Mutating an antibody Fv against an M3 family oligoendopeptidase

The target is an M3 family oligoendopeptidase from the TACK group, possibly a single domain of it: MPEKITAEDRERVALLQLITNSKHEFNKLSITQLTRLQELIEKKDYSHDKKAQKSKMKLLGKINVRLYELEEGRHPMG

The starting antibody Fv is: VH: QITLKESGPTLVKPTQTLTLTCTFSGFSLSKSYTLESWIRQPPGKALEWLASIFSKYYENYNPSLKSRLTVTKDTSKNQVVLTMTNMDPVDTATYYCARVVKGAFRYWGQGTLVTVSS VL: DIQMTQSPSSLSTSVGDRVTITCRASQDINKRLAWYQQKPGKAPKLLIYDATNLQSGVASRFSGSGSGTDFTFTISSLQPEDVATYFCQQDRGKHATFGQGTKLEIK

Predicted starting complex, target first:
């Protein structure tokens, strides 16, 4: 059976497209949108694909940096 | 009032693993995206940053100590935990937890002296 | 990593004197520098953030200046309660680093 495309899959893709179309990677997304995007990415299981899992973790890290910047007004130290 | 308190053993034998817990009061780790850090200071010496954590997706470690350090954040317990393996007498220091605001360590715990001795 | 070189390492002056302490960064850190006061047996206390901004509740005799690689911390008129070790910290790099400290004493 082919994998179903869910409403959450469509939501994730829509949020990711805002990043792709931005001059400043994450600047268009609010804290609420970034938090939701993190949730949606976390639900995807890539444990069977080392390359995809690395990409997932890297993206989640970038989302966390942006969330910090929105809260603190600067890139996190460390 | 935001307060931080370090807890854990004060005496550790060489080669043992140190685990320190920082408990936050007056501030919820689950309600905002904040950066917490561990810093140590050997008696009479300079401060040394050890690690910072934002979430399980953003942890950063002092590169000279990275293989020995793990930091975790448990928002349900309002705690940040540091683990440091293979302790040595040169690791004797006061260990502080801190909360970062505008790039500076704005809030500090009182510190806990950890002595590493046979 | 960005090294912070602090001078002098110790300083002994009189009450009422102007105190100046410097930090140099090994590379440009813009204004991303903080100054701390630490008394024996106590946690550090933040005095100045972003090179020049006085932290809330800190006495106005404390000030900071500088940008890039050279930074200065000043106490305009030394008070007895200012006996402490002072140090800087940068947050521009991936890894926070501290100056080695300046021990301030009264003659």
């Amino acid at each position: 059976m082919p994998e179903k495309i869910t409403a959450e899959d469509r939501e994730r893709v829509a949020l990711l497209q805002l990043i792709t179309n931005s001059k400043h990677e994450f600047n268009k997304l609010s804290i609420t949108q970034l938090t939701r995007l993190q949730e949606l990415i976390e639900k995807k299981d890539y444990s069977h694909d080392k390359k995809a899992q690395k990409s997932k973790m890297k993206l989640l890290g970038k989302i966390n940096v942006r969330l910090y910047e929105l809260e603190e007004g600067r890139h996190p130290m460390g | 009032q935001i307060t931080l308190k370090e807890s854990g053993p004060t005496l550790v034998k060489p080669t043992q693993t140190l685990t320190l817990t920082c408990t936050f009061s007056g501030f919820s780790l689950s309600k905002s995206y904040t950066l917490e850090s561990w810093i140590r200071q050997p008696p009479g010496k300079a401060l040394e940053w050890l690690a910072s954590i934002f979430s399980k997706y953003y942890e950063n470690y002092n590169p000279s100590l990275k293989s020995r350090l793990t930091v975790t954040k448990d928002t349900s317990k309002n705690q940040v935990v540091l683990t440091m393996t293979n302790m040595d007498p040169v690791d004797t220091a006061t260990y502080y937890c801190a909360r970062v605001v505008k790039g500076a360590f704005r809030y500090w715990g009182q510190g806990t002296l950890v002595t590493v001795s046979s | 990593d960005i090294q912070m070189t602090q001078s002098p390492s110790s300083l002994s002056t009189s009450v009422g004197d102007r105190v100046t302490i410097t930090c140099r960064a090994s590379q440009d850190i813009n204004k991303r520098l903080a100054w701390y006061q630490q008394k024996p047996g106590k946690a550090p206390k933040l005095l100045i953030y972003d090179a020049t901004n006085l932290q809330s509740g800190v006495a106005s005799r404390f000030s900071g200046s500088g940008s890039g690689t050279d930074f200065t911390f000043t106490i305009s008129s030394l008070q007895p309660e200012d006996v402490a070790t002072y140090f800087c910290q940068q947050d521009r790099g991936k890894h926070a680093t501290f100056g080695q400290g300046t021990k301030l004493e009264i003659k």

Binder residues are marked HC (heavy chain) or LC (light chain), and numbering runs sequentially along each chain. All structures and binding outcomes here are predicted, not measured.

The site is largely helical, including target E42, M57, L60, N64, V65, L67, Y68 and E72, and continues into a terminal loop from R74 to G78. In the starting design, CDR-H1 and CDR-H2 cover the helical surface. HC V100 and F105 meet target M77, while LC D50 and D91 form salt bridges with target R74. Each mutant is made from, and compared with, the incumbent, meaning the best design so far.

1. HC L35F ranks about level with the starting design, which remains the incumbent. The CDR-H1 leucine rests against target Y68, and phenylalanine also reaches P76. However, the pose shifts and HC Y57 loses its hydrogen bond to target E42, so gains and losses may cancel.

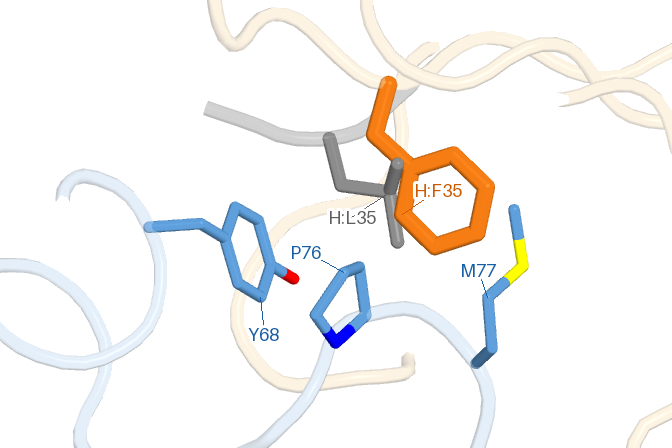
HC L35F is shown with target Y68, P76 and M77, with the old side chain gray, the new one orange and target residues blue. Here and below, any dashes link polar atoms that lie close in one sampled model; the description keeps to bonds found in a majority of the models.

2. HC R106H makes no appreciable predicted difference and is dropped. Neither arginine nor histidine keeps a consistent contact with the target from this CDR-H3 position, which probably explains the indifference.

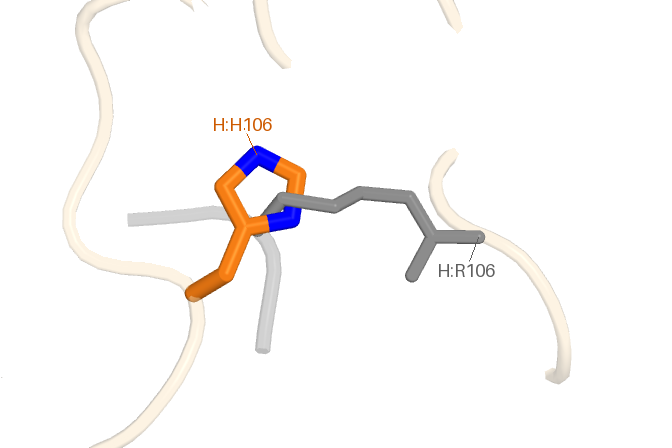
HC R106H is shown, with no target residue near enough to draw.

3. LC G93M ties with the incumbent in silico and is not kept. The CDR-L3 glycine grazes target M77 and G78, and methionine only brushes G78. The added hydrophobic side chain apparently finds little to bury itself against.

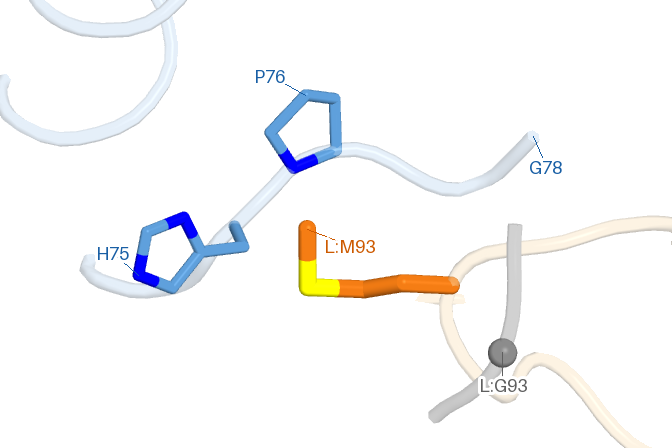
LC G93M appears with target H75, P76 and G78.

4. HC S32K is a predicted gain and becomes the incumbent. Neither residue at this CDR-H1 position holds a steady target contact. Elsewhere, HC Y33 gains packing against target N64, while HC F54 reaches target V65 and takes over P76 from HC Y58. The benefit may be indirect, since the lysine's own contacts do not explain it.

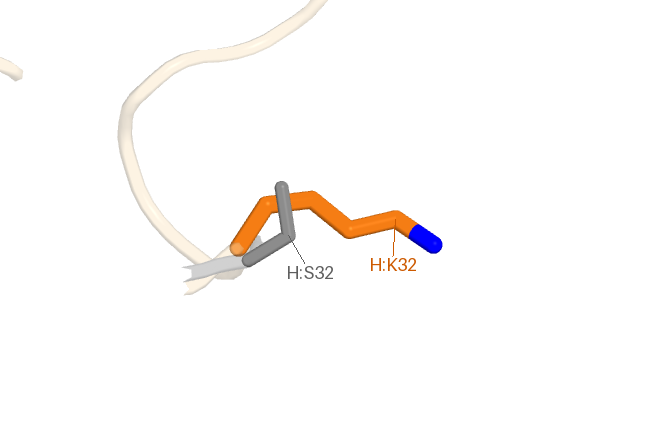
HC S32K is shown with the old binder laid onto the new pose and no target residue within drawing range.

5. HC F54L ranks higher and is carried forward. In CDR-H2, leucine keeps the ring's contacts with target N64, V65 and Y68 but gives up P76. HC Y58 regains that proline, and HC S52 hydrogen-bonds to the backbone of target M77. A smaller hydrophobic residue may cover the helix while letting its neighbours approach the terminal loop.

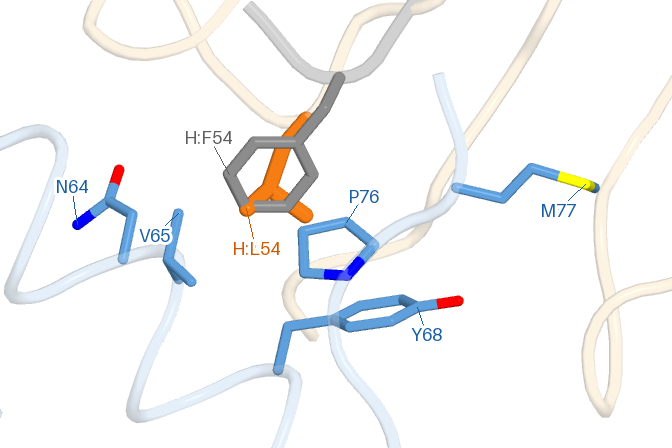
HC F54L is drawn with target N64, V65, Y68, P76 and M77.

6. HC L35F, now made alongside HC K32 and L54, outperforms the incumbent in silico and replaces it. Both leucine and phenylalanine lie against target Y68, P76 and M77. Around them, HC K32 gains a salt bridge to target E72, HC Y33 a hydrogen bond to target N64, and LC D91 a backbone hydrogen bond to target G78, though some contacts go, including the HC S52 bond. The same mutation is neutral in mutant 1, so context matters: perhaps the ring fits better once HC position 54 is smaller.

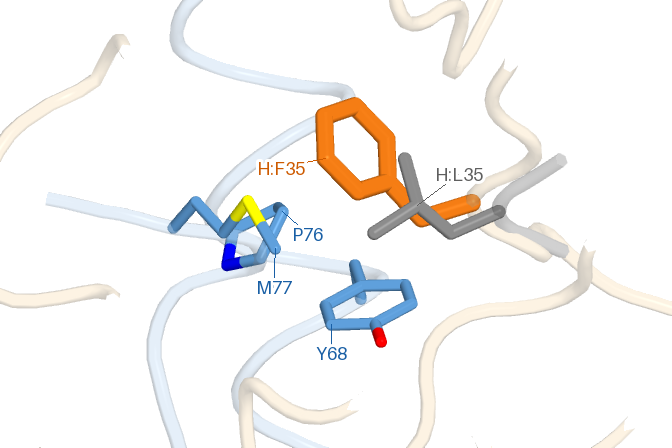
HC L35F appears beside target Y68, P76 and M77.

7. LC G93S leaves the ranking essentially unchanged and is set aside. Glycine and serine make the same backbone hydrogen bond with target G78. Such a bond needs no particular side chain, which is consistent with the tolerance of methionine here too.

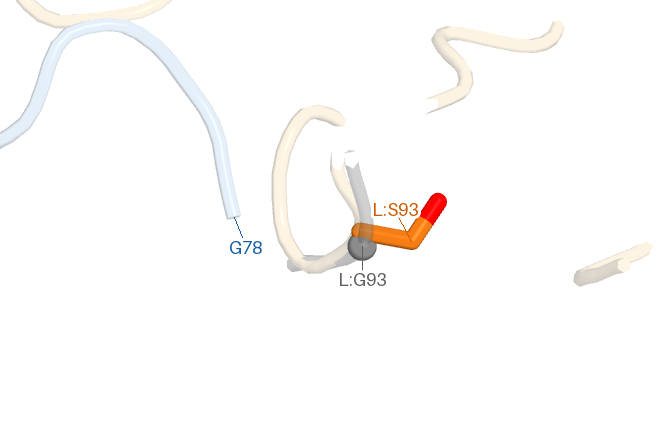
LC G93S is shown next to target G78.

8. HC V101E is about as likely to bind as the incumbent, by the model, so valine stays. This CDR-H3 valine only skims target E72, and glutamate makes no lasting contact. It may avoid repulsion by pointing away from that like charge.

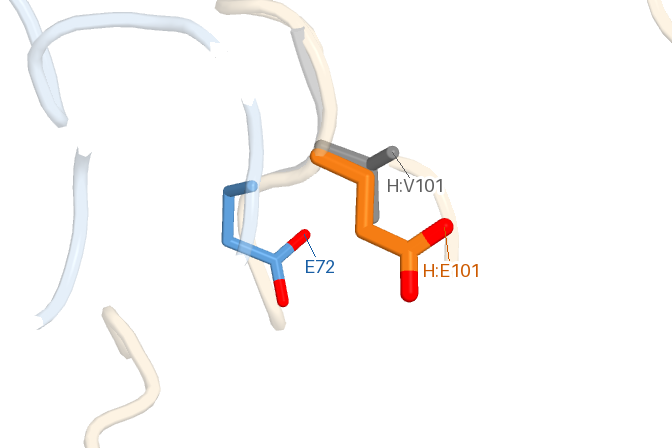
HC V101E is drawn with target E72.

9. HC G103D is a predicted loss and is rejected. The CDR-H3 glycine lies lightly against target R74, P76 and M77. Aspartate forms a salt bridge with target R74, but LC D91 loses its own bridge to that arginine and its backbone bond to target G78. The bridge from HC K32 to target E72 also goes. The new charge pair seems to come at the expense of established ones.

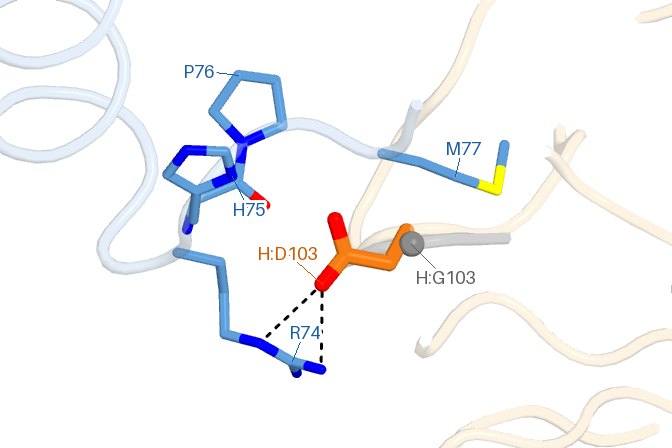
HC G103D appears with target R74, H75, P76 and M77.

10. With HC R99Y, the prediction hardly moves and the incumbent stands. The CDR-H3 arginine makes only glancing contact with target E72, and tyrosine has no steady partner. Opposite charges that meet so loosely probably contribute little.

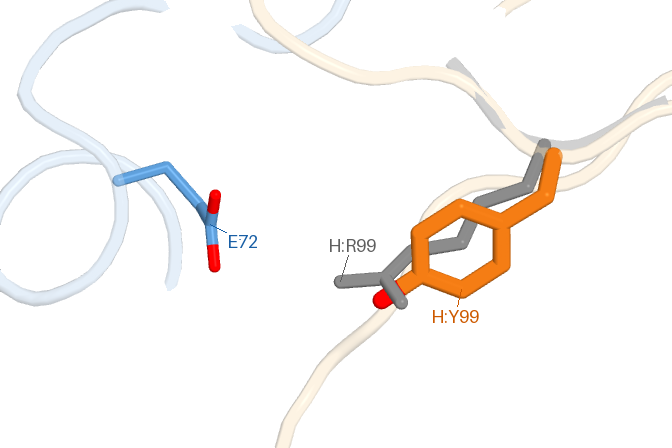
HC R99Y is shown with target E72.

11. HC V100I ranks lower and is discarded. Valine in CDR-H3 packs against target M77, whereas isoleucine only grazes M77 and Y68. LC D91 also loses its packing against the methionine, while HC W49 gains some. Even one extra carbon appears to disturb the fit around this target side chain.

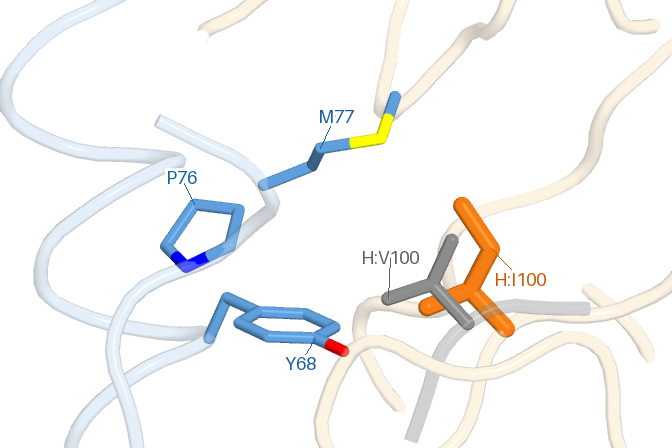
HC V100I is drawn with target Y68, P76 and M77.

12. HC G103W is expected to be a weaker binder, so glycine remains. Tryptophan replaces glycine's light touches with packing against target R74 and a hydrogen bond to the E72 backbone. Yet the HC K32 salt bridge and LC D91 backbone bond vanish, as with aspartate, and so does the HC K102 backbone bond to target R74. Losses with such different residues suggest there is little room for a side chain.

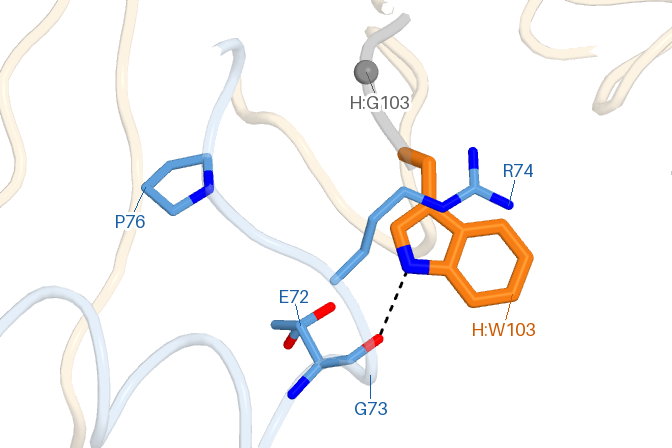
HC G103W appears with target E72, G73, R74 and P76.

13. HC Y57R underperforms by a wide margin in silico and is rejected. The CDR-H2 tyrosine hydrogen-bonds to target E42 and lies against M57 and L60, while arginine keeps only the M57 contact. Although arginine could in principle pair with glutamate, no salt bridge appears. This patch seems to suit a rigid ring with a polar tip better than a flexible, charged chain.

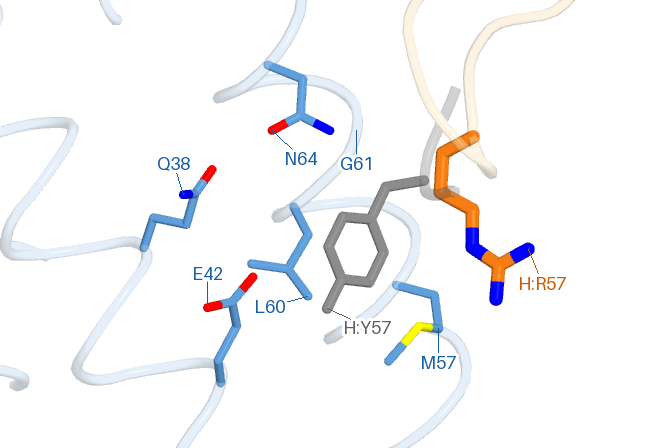
HC Y57R is shown with target Q38, E42, M57, L60, G61 and N64.

14. HC V101I ranks alongside the incumbent and is not adopted. Isoleucine, like valine, just brushes target E72. The substitution that hurts at HC position 100 is tolerated next door, presumably because this side chain is peripheral.

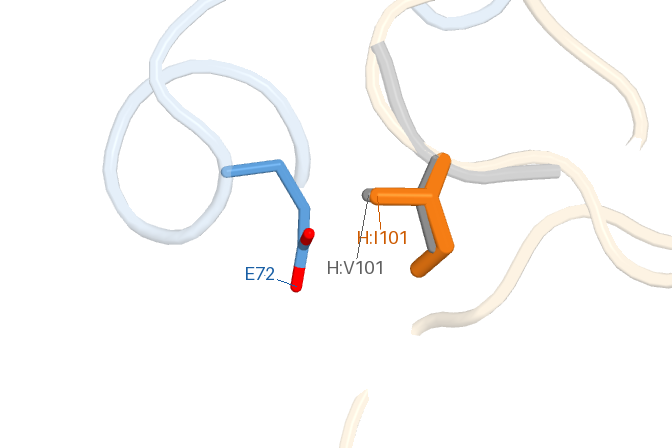
HC V101I appears beside target E72.

15. LC R32Q brings neither a predicted gain nor a loss, and arginine stays. In CDR-L1, glutamine preserves the hydrogen bond to the target G78 backbone. It removes a like charge near target R74 but also the packing against it, and these effects may offset each other.

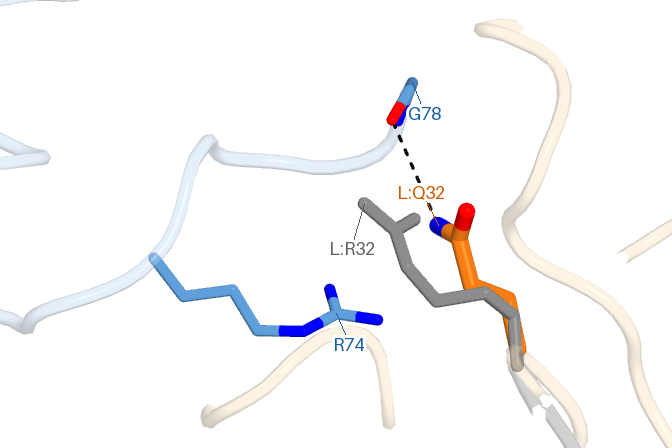
LC R32Q is drawn with target R74 and G78.

16. HC K102W performs much like the incumbent in silico and is not retained. Both residues pack against target R74 and hydrogen-bond to it through the CDR-H3 backbone. Tryptophan adds a bond to the backbone of target E72 without evident benefit, so the shared contacts may be the ones that matter.

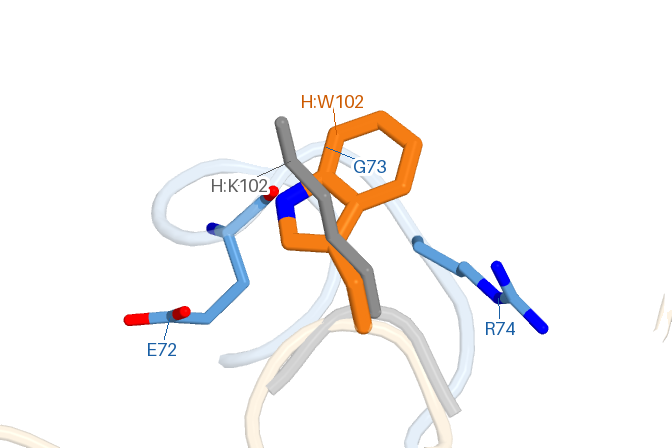
HC K102W is shown with target E72, G73 and R74.

17. HC Y33G is less likely to bind, by the model, and is dropped. The CDR-H1 tyrosine hydrogen-bonds to target Q38 and N64 and covers N64, L67 and Y68. Glycine merely skims target Y68, E71 and E72, and HC K32 loses its salt bridge. Removing the ring probably both uncovers the helix and loosens the binder's loop.

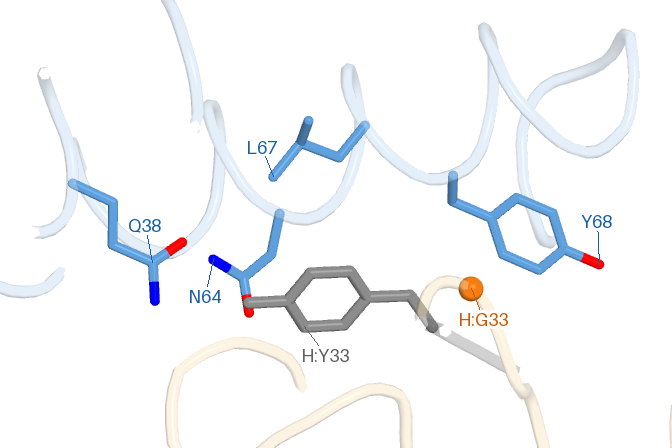
HC Y33G appears with target Q38, N64, L67 and Y68.

18. HC T34Y ranks lower, leaving the incumbent in place. Threonine in CDR-H1 lightly touches target Y68, and tyrosine instead grazes E72. Despite some new contacts elsewhere, HC Y33 loses its packing against target Y68, suggesting that the added bulk unsettles this neighbour.

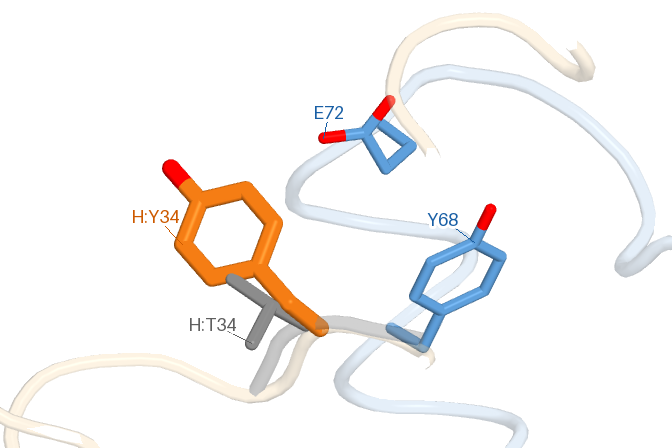
HC T34Y is drawn with target Y68 and E72.

The best design overall is mutant 6, HC S32K+L35F+F54L, which ranks far higher than the start and has a confidently predicted interface: VH: QITLKESGPTLVKPTQTLTLTCTFSGFSLSKKYTFESWIRQPPGKALEWLASILSKYYENYNPSLKSRLTVTKDTSKNQVVLTMTNMDPVDTATYYCARVVKGAFRYWGQGTLVTVSS VL: DIQMTQSPSSLSTSVGDRVTITCRASQDINKRLAWYQQKPGKAPKLLIYDATNLQSGVASRFSGSGSGTDFTFTISSLQPEDVATYFCQQDRGKHATFGQGTKLEIK

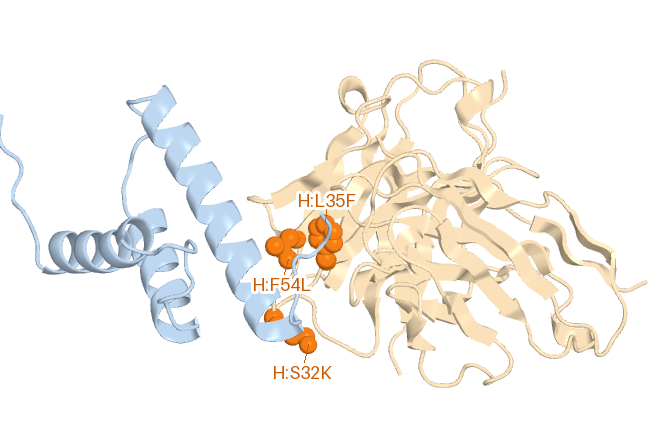
The whole final complex is shown with the target pale blue, the binder pale orange and the side chains that differ from the start as orange spheres.

Against this target, the predictions favor tyrosines at HC 33 and 57, where they combine hydrophobic packing with hydrogen bonds on the helical surface. They also favor phenylalanine at HC 35 in the company of leucine at HC 54, both against target Y68, and lysine at HC 32, which in that setting pairs with target E72.

At the target's terminal loop, the preferred arrangement has valine at HC 100 against target M77 and glycine at HC 103. The acidic LC D50 and D91 hold target R74, although no mutant tests them directly. HC 99, 101, 102 and 106 and LC 32 and 93 tolerate the substitutions tried without predicted gain.

The predictions argue most strongly against arginine at HC 57, and also against stripping the ring from HC 33 or adding bulk at HC 34, 100 or 103. A new salt bridge or hydrogen bond is best judged together with the neighbouring contacts it displaces.